The target is a PilZ domain-containing protein from Alphaproteobacteria.

Target sequence: MVSEGVRTVLSSMRKHNRRTMVQPAVLGIGSFDFECTAYDVSLGGIRIKADLPVERNASVYVQMRHRLRQNAKVVWAADGFMGLRFIDPPEKVKMGLGSLSNGLN

Starting minibinder: SDFSPEKEEAMEQVVTDTIKEAAEKVKALGGLSEEEFQEIAADTAQEILVRLVAIMTPKERRDLLLNLGPVPEFEPLVEHVAEEVRRLLAQ

Folding the sequences together gives this model.
């Protein structure tokens, strides 16, 4: 039997509206840019993979090709993946995502 | 479940041990604000992910991390950690 905490982690069903993709992106930390890969996006955030040591709560930006730069904060990081919460207003996020935001709320 | 019983038990041990460590830290520090407590809970949730990944195969890591999502699934883990730490301290 697994604990409730393990069940929370193991609950693998997506519970939020998001768009799955595999697209090149740029992660900006301080004055430096790093190539990364974006795997899914919602109006609240984006998940990327970059093999970089980052701290939770670090201020970063992410930019997918042909999209606007989005400001974000690192929420979690594991196995080279990181979950980023957008800190820009929802209208700016929607504008920056363009067609990727179609059907997102 | 997609994990063997042995793997599930190991995962449960990771979660349990990591939360116990956090409870011991909170007790030793004492006098924490709610903000400080919540930050420890978030740090603990992050450590749980790192430790779980360390005992997983590449496929298991993908299933976990692809379904974790950017933010919403992490927040319930933080809340669970906070609740469990409070429960342990109340004993």
């Amino acid at each position: 039997m697994v604990s409730e905490g393990v069940r929370t982690v193991l609950s693998s069903m997506r519970k939020h509206n998001r768009r799955t993709m595999v697209q090149p992106a740029v992660l900006g930390i301080g004055s430096f840019d790093f190539e990364c890969t974006a795997y899914d996006v919602s109006l609240g955030g984006i998940r990327i993979k970059a093999d970089l040591p980052v701290e939770r709560n670090a201020s970063v930006y992410v930019q997918m090709r042909h999209r606007l730069r989005q400001n974000a904060k690192v929420v979690w990081a594991a196995d080279g993946f990181m979950g980023l919460r957008f800190i820009d207003p929802p209208e700016k996020v929607k504008m920056g995502l363009g067609s990727l935001s179609n059907g997102l709320n | 479940s997609d994990f063997s019983p042995e793997k599930e038990e190991a995962m449960e041990q990771v979660v349990t041990d990591t939360i116990k460590e956090a409870a011991e830290k909170v007790k030793a520090l004492g006098g924490l604000s709610e903000e400080e407590f919540q930050e420890i809970a978030a740090d603990t949730a992050q450590e749980i992910l790192v430790r779980l990944v360390a005992i997983m195969t590449p496929k298991e890591r993908r299933d976990l991390l692809l379904n974790l999502g950017p933010v919403p699934e992490f927040e319930p883990l933080v809340e669970h950690v906070a609740e469990e730490v409070r429960r342990l301290l109340a004993q």

All structures and outcomes described here were predicted by a model, and none was measured in an experiment.

The first mutant combined E8T, E12H, L49F and L64F, and owing to these substitutions the predicted complex weakened. Binder E8 and E12 had rested against target V2, and binder L49 against target W76. The mutant could not be placed reliably, so no single cause stood out, and the starting design was kept.

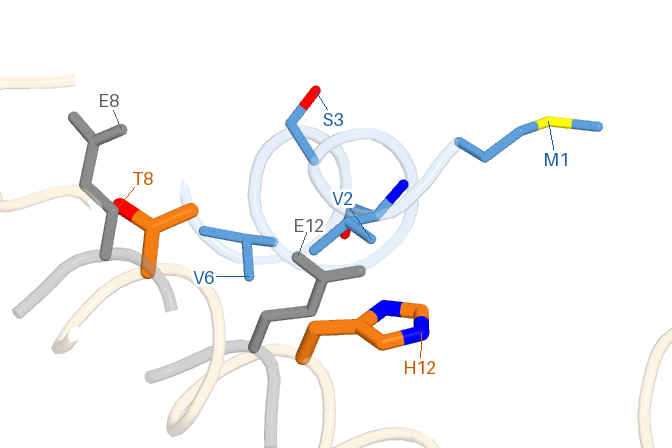
E12H and E8T near target V2, S3 and V6, with old side chains gray, new ones orange and target residues blue. In every panel, a dashed line is a polar contact in that particular model; only those that persist from model to model count as bonds in the text.

Relative to the starting design, N67W with E75K weakened the modelled association. Binder E75 had formed a salt bridge with target R85, which a lysine would probably repel. With no dependable pose, though, the bulky tryptophan could not be ruled out.

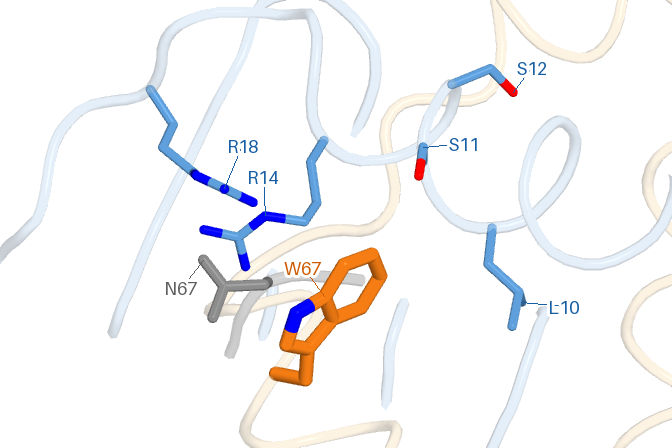
N67W beside target S12, R14 and R18.

The Q46N, R62D, L64F and N67S mutant showed improved predicted binding and became the best design so far. The binder's shorter N46 kept the hydrogen bond to the backbone of target A77 and now leaned on target W76. Binder S67 met target R14 and made a backbone hydrogen bond to target R18. These gains may have outweighed putting binder D62 near the like charge of target D79.

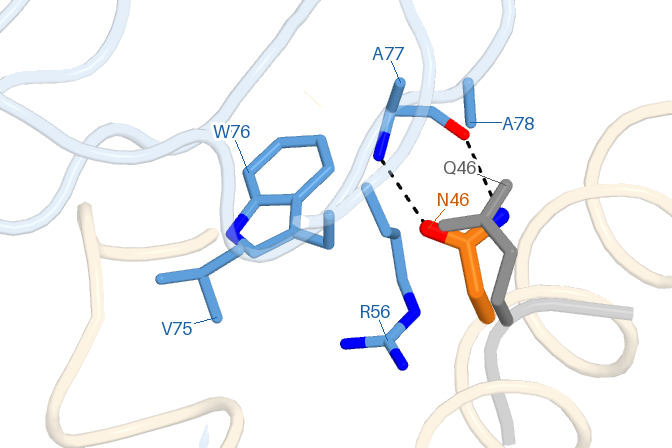
Q46N with target R56, W76 and A77.

Predicted engagement of the target by the V71I mutant stayed about the same. In this binder loop, isoleucine touched target V75, L84 and R85 just as valine had, suggesting that the extra carbon fitted but added little. Valine stayed.

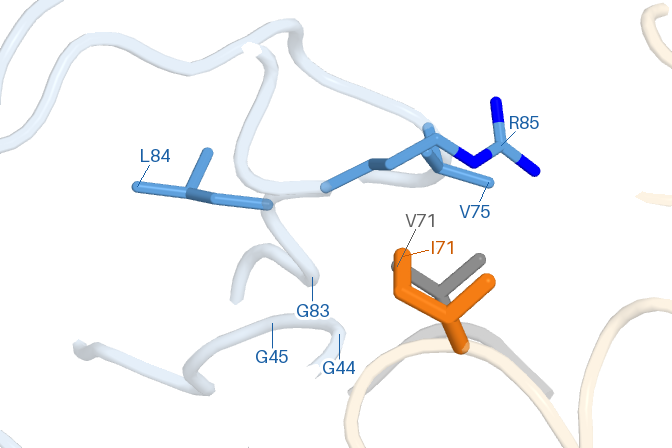
V71I among target V75, L84 and R85.

Owing to A42D, V50T, L66W and S67D, the modelled complex weakened greatly. Binder V50 had lain against target A78, and binder L66 against target Y39 and F81. Added polarity or bulk might have disturbed these contacts, but the pose was too uncertain to tell.

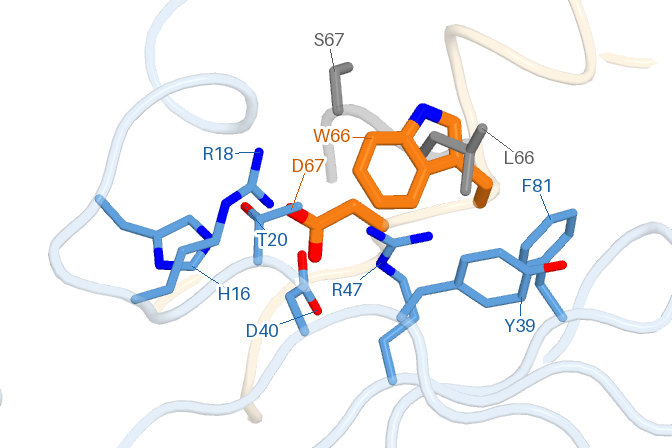
L66W and S67D, laid onto the earlier design's pose, near target R18, Y39, R47 and F81.

Relative to the best design so far, D2P, V15A, D43L and G69S weakened the predicted association. Replacing the two aspartates removed salt bridges to target R14 and R56, while the small alanine hardly reached target V6. Lost charge pairing and looser packing could both have contributed.

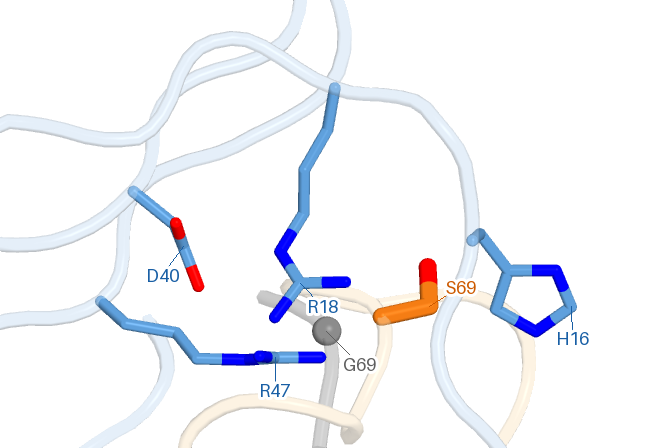
G69S near target R18, D40 and R47.

The E73L and F74E mutant showed reduced computed binding. The ring of binder F74 had covered target V75 and W76, whereas glutamate found no stable partner. The pose shifted, and binder P70 lost its backbone hydrogen bond to target W76. A charge probably suited this nonpolar patch poorly, though E73L may have shared the blame.

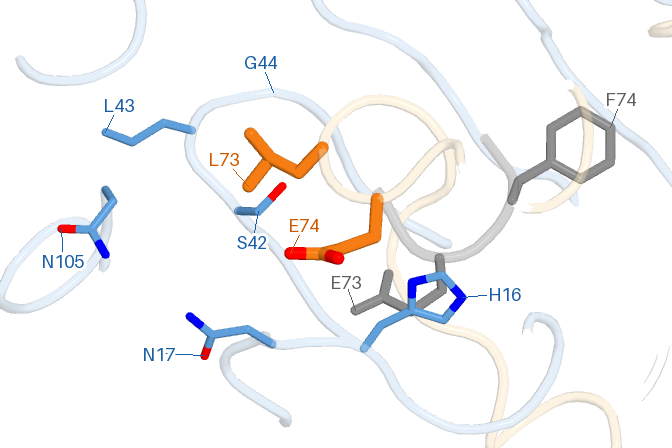
E73L and F74E near target H16, S42 and G44, with the old binder laid onto the new pose.

Engagement of the target by the L66G mutant intensified greatly in the prediction, and the glycine was carried forward. Leucine's contacts with target Y39 and F81 disappeared, and the position's backbone hydrogen bond moved from target R47 to R18. Glycine can adopt backbone shapes that other residues resist, so it may have let the end of the binder's third helix settle more comfortably. The contacts alone did not explain so large a gain.

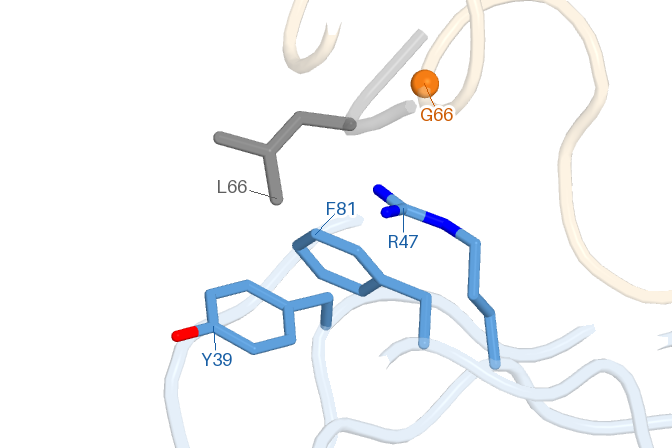
L66G beside target Y39, R47 and F81.

Owing to H80F, the predicted complex weakened. Histidine had only grazed target G5, while phenylalanine spread across target G5, V6 and V9. Elsewhere, binder F64 came away from target L10, which may have offset the new packing, but the contacts gave no clear answer.

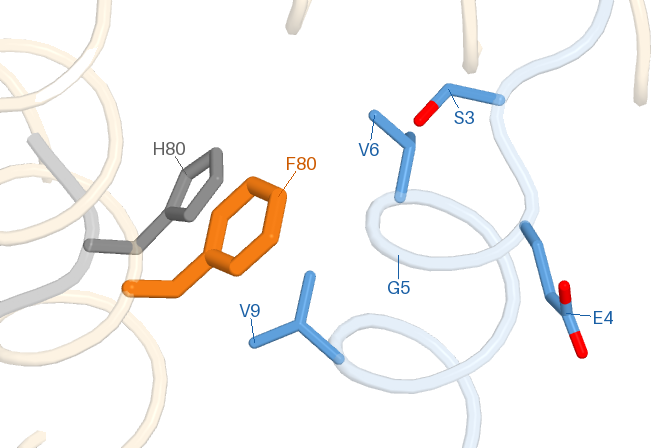
H80F next to target G5, V6 and V9.

Relative to the best design so far, S67N left the modelled association essentially unaltered. Both small polar side chains merely brushed the target around R14 and R18, so there was apparently little to choose between them. Serine stayed.

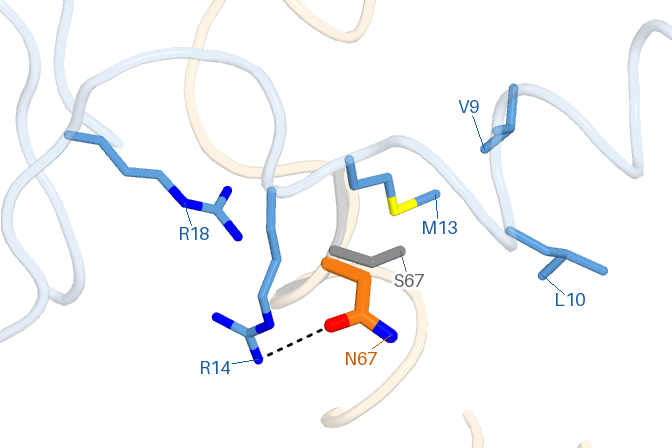
S67N near target M13, R14 and R18.

The S67W, P70F, V71D and H80K mutant showed sharply reduced predicted binding. Binder F70 reached more of the target but lacked proline's backbone hydrogen bond to target W76, which binder G69 now supplied. Binder D71 gained a salt bridge with target R85 while giving up target G83 and L84. The loop's original shape and nonpolar fit may have mattered more than the added contacts.

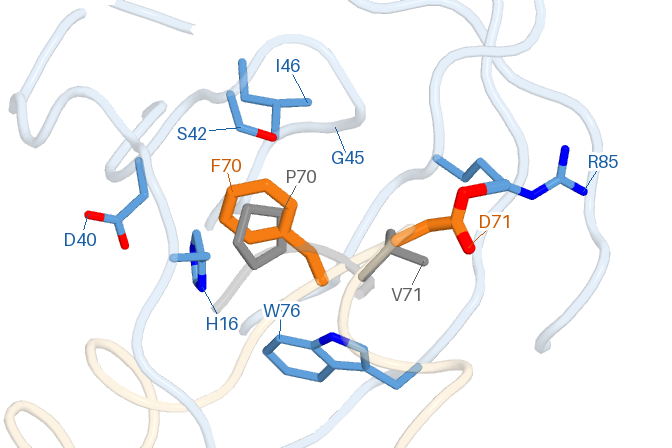
P70F and V71D with target D40, I46, W76 and R85.

Modelled engagement of the target by the G66Y, S67G, L68V and P72H mutant waned severely. The binder's shorter V68 no longer reached target W76, and binder P70 slipped off target D40 and V41. New contacts from the tyrosine to target R47 and from the histidine to target S42 apparently could not compensate.

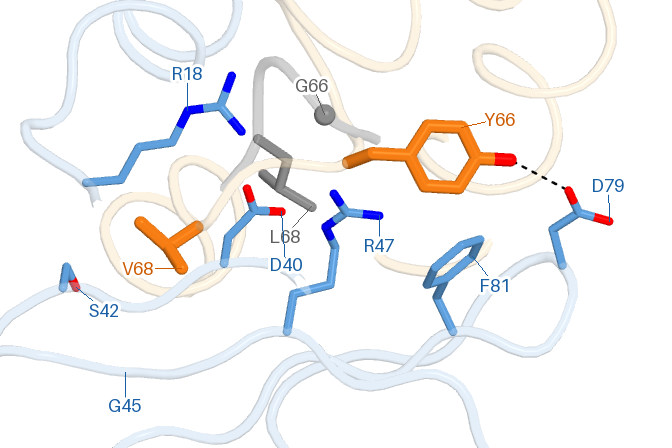
G66Y and L68V near target R18, R47 and F81.

Owing to G66L and S67G, the computed complex weakened. The restored leucine kept the backbone hydrogen bond to target R18 without recovering its earlier packing, and binder L65 lost touch with target A78. This hinted that the hydrogen bond was not the whole of glycine's advantage at position 66, although S67G complicated the comparison.

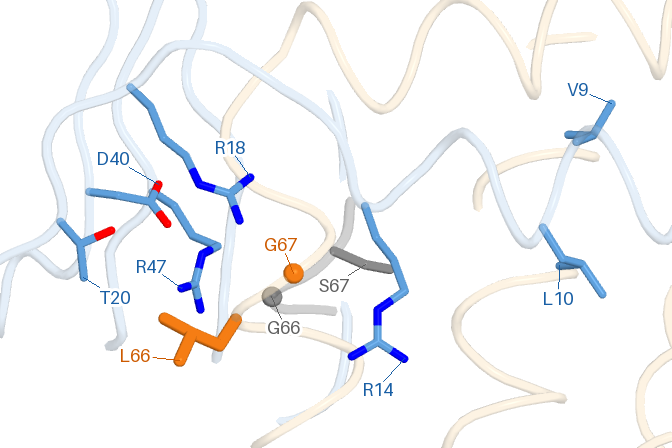
G66L and S67G beside target R14, R18 and R47.

Relative to the best design so far, G66L, P72D, H80F and E83S made little difference to the predicted association and were not kept. This time binder L66 returned to target Y39 and F81, binder D72 paired with target R18, and binder F80 covered target G5, V6 and V9. However, binder R61 lost its salt bridge with target D79. Gains and losses seem to have cancelled.

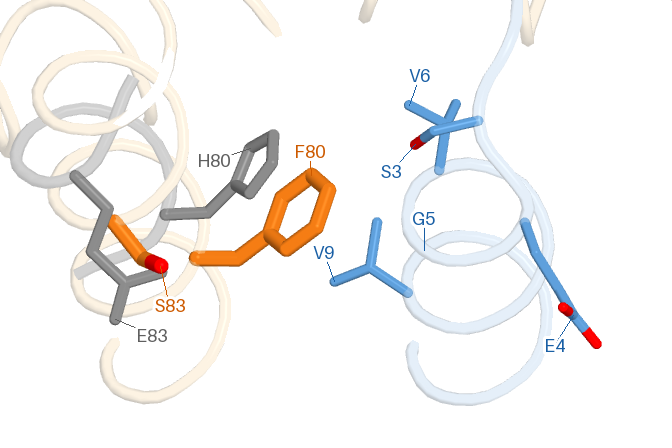
H80F and E83S with target G5, V6 and V9.

The P70E and F74R mutant showed far poorer predicted binding and had no trustworthy pose. Binder P70 had nestled among target D40, V41, G45 and I46, and binder F74 against target V75 and W76. Charged groups are costly to pull out of water, which probably made them poor replacements for these packed rings.

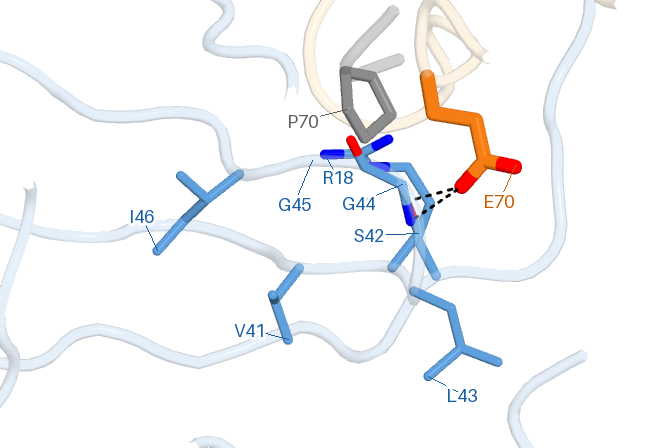
P70E near target V41, G45 and I46.

Predicted engagement of the target by the V53F and E73G mutant waned. The phenylalanine reached target A78 and D79, but binder L65 lost its own contact with that alanine. Glycine also gave up glutamate's hydrogen bond to target H16 and may have loosened the binder's fourth helix.

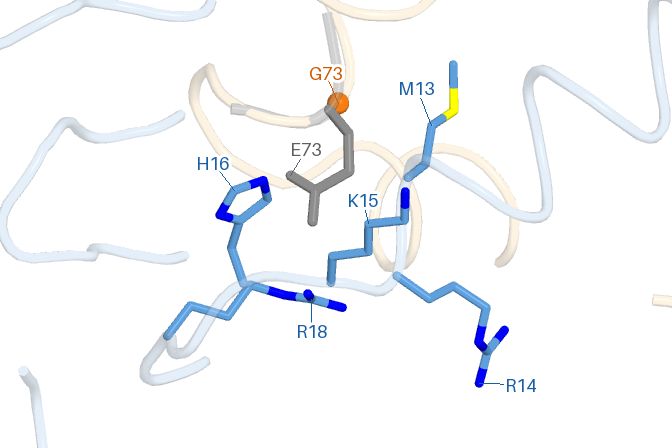
E73G beside target M13 and H16.

Owing to V71K alone, the modelled complex weakened drastically. Lysine brought a positive charge close to target R85 and lost valine's contacts with target G83 and L84. Next door, binder P70 lost its backbone hydrogen bond to target W76. Since isoleucine had been tolerated, this site appeared to prefer a branched, nonpolar side chain.

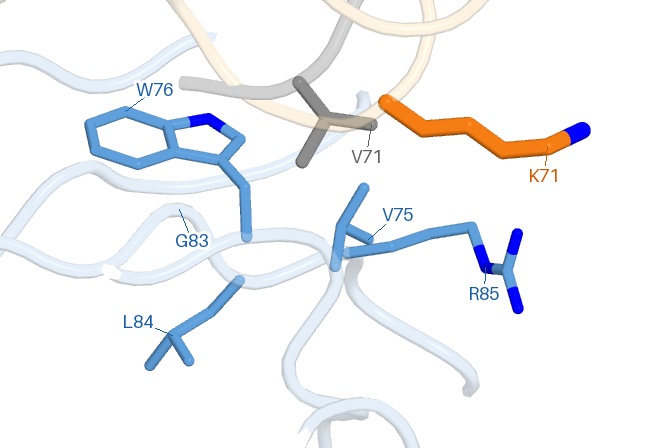
V71K among target V75, W76, L84 and R85.

Relative to the best design so far, P72E with H80F strengthened the predicted association, and both were kept. Binder E72 made a hydrogen bond to target S42, which proline had only skimmed, and binder F80 again lay on target G5, V6 and V9. Farther away, binder F3 and E8 engaged target R14, and binder M11 met target L10. Because H80F alone had hurt, P72E evidently made the difference, though it might have needed the phenylalanine to do so.

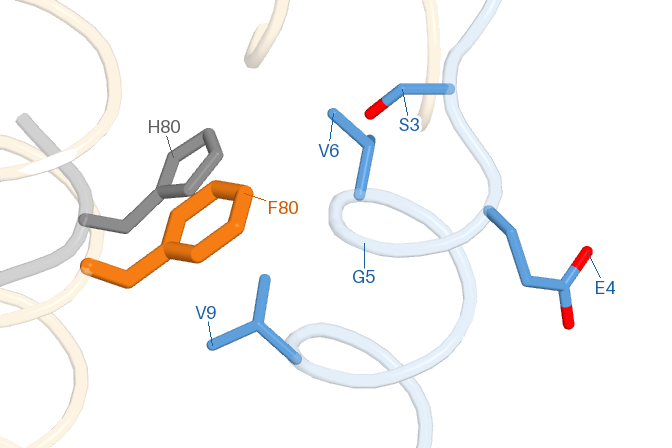
H80F alongside target G5, V6 and V9.

The F64Y mutant showed reduced computed binding. Phenylalanine had pressed against target M13 and R14, but tyrosine only grazed target L10, and the contacts just gained by binder F3, E8 and M11 disappeared. The added hydroxyl probably did not fit where the plain ring had sat.

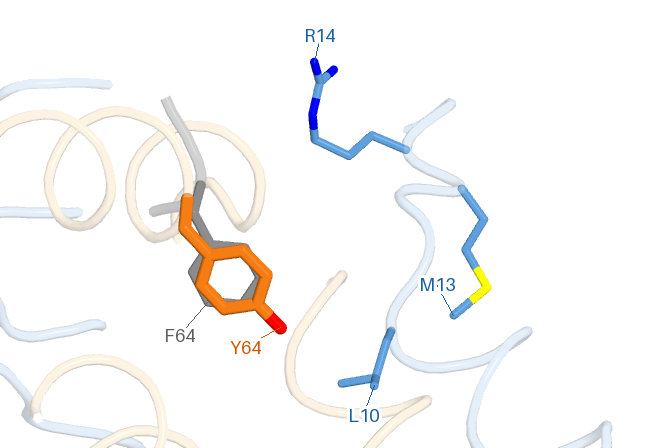
F64Y near target L10, M13 and R14.

The best design overall carried Q46N, R62D, L64F, L66G, N67S, P72E and H80F. It was predicted to bind far better than the starting design, with a confidently modelled interface.

Final sequence: SDFSPEKEEAMEQVVTDTIKEAAEKVKALGGLSEEEFQEIAADTANEILVRLVAIMTPKERDDFLGSLGPVEEFEPLVEFVAEEVRRLLAQ

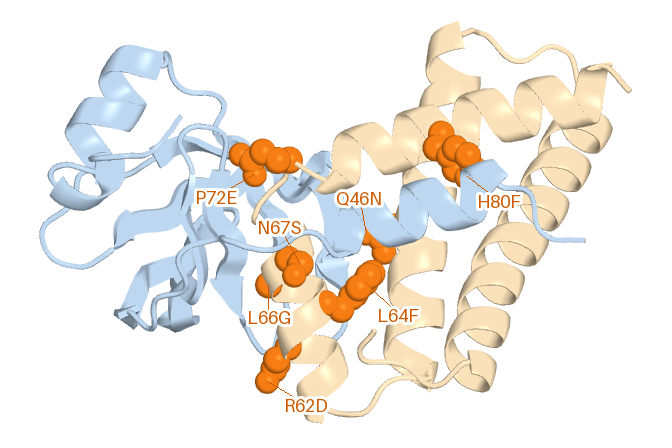
The final complex, with the target pale blue, the binder pale orange and side chains that differ from the start as orange spheres.

For this target, the predictions favored a nonpolar core of binder L49, L65, L68 and F74 around target W76, with binder P70 supplying a backbone hydrogen bond and valine or isoleucine beside it at 71. They preferred glycine at binder position 66 and phenylalanine over tyrosine at 64. Against the target's N-terminal helix, binder F80 was favored together with E72, but not alone. Polar contacts surrounded the core: binder N46 and E72 made hydrogen bonds to target A77 and S42, while binder E8, E12, E39, D43, E73 and E75 paired with target arginines.

The clearest thing to avoid was lysine at binder position 71, next to target R85. The predictions also disfavored mutants that replaced binder P70, put a charge at 74, placed a large aromatic residue at 66 or 67, or removed acids paired with target arginines, though those substitutions were only tried alongside others.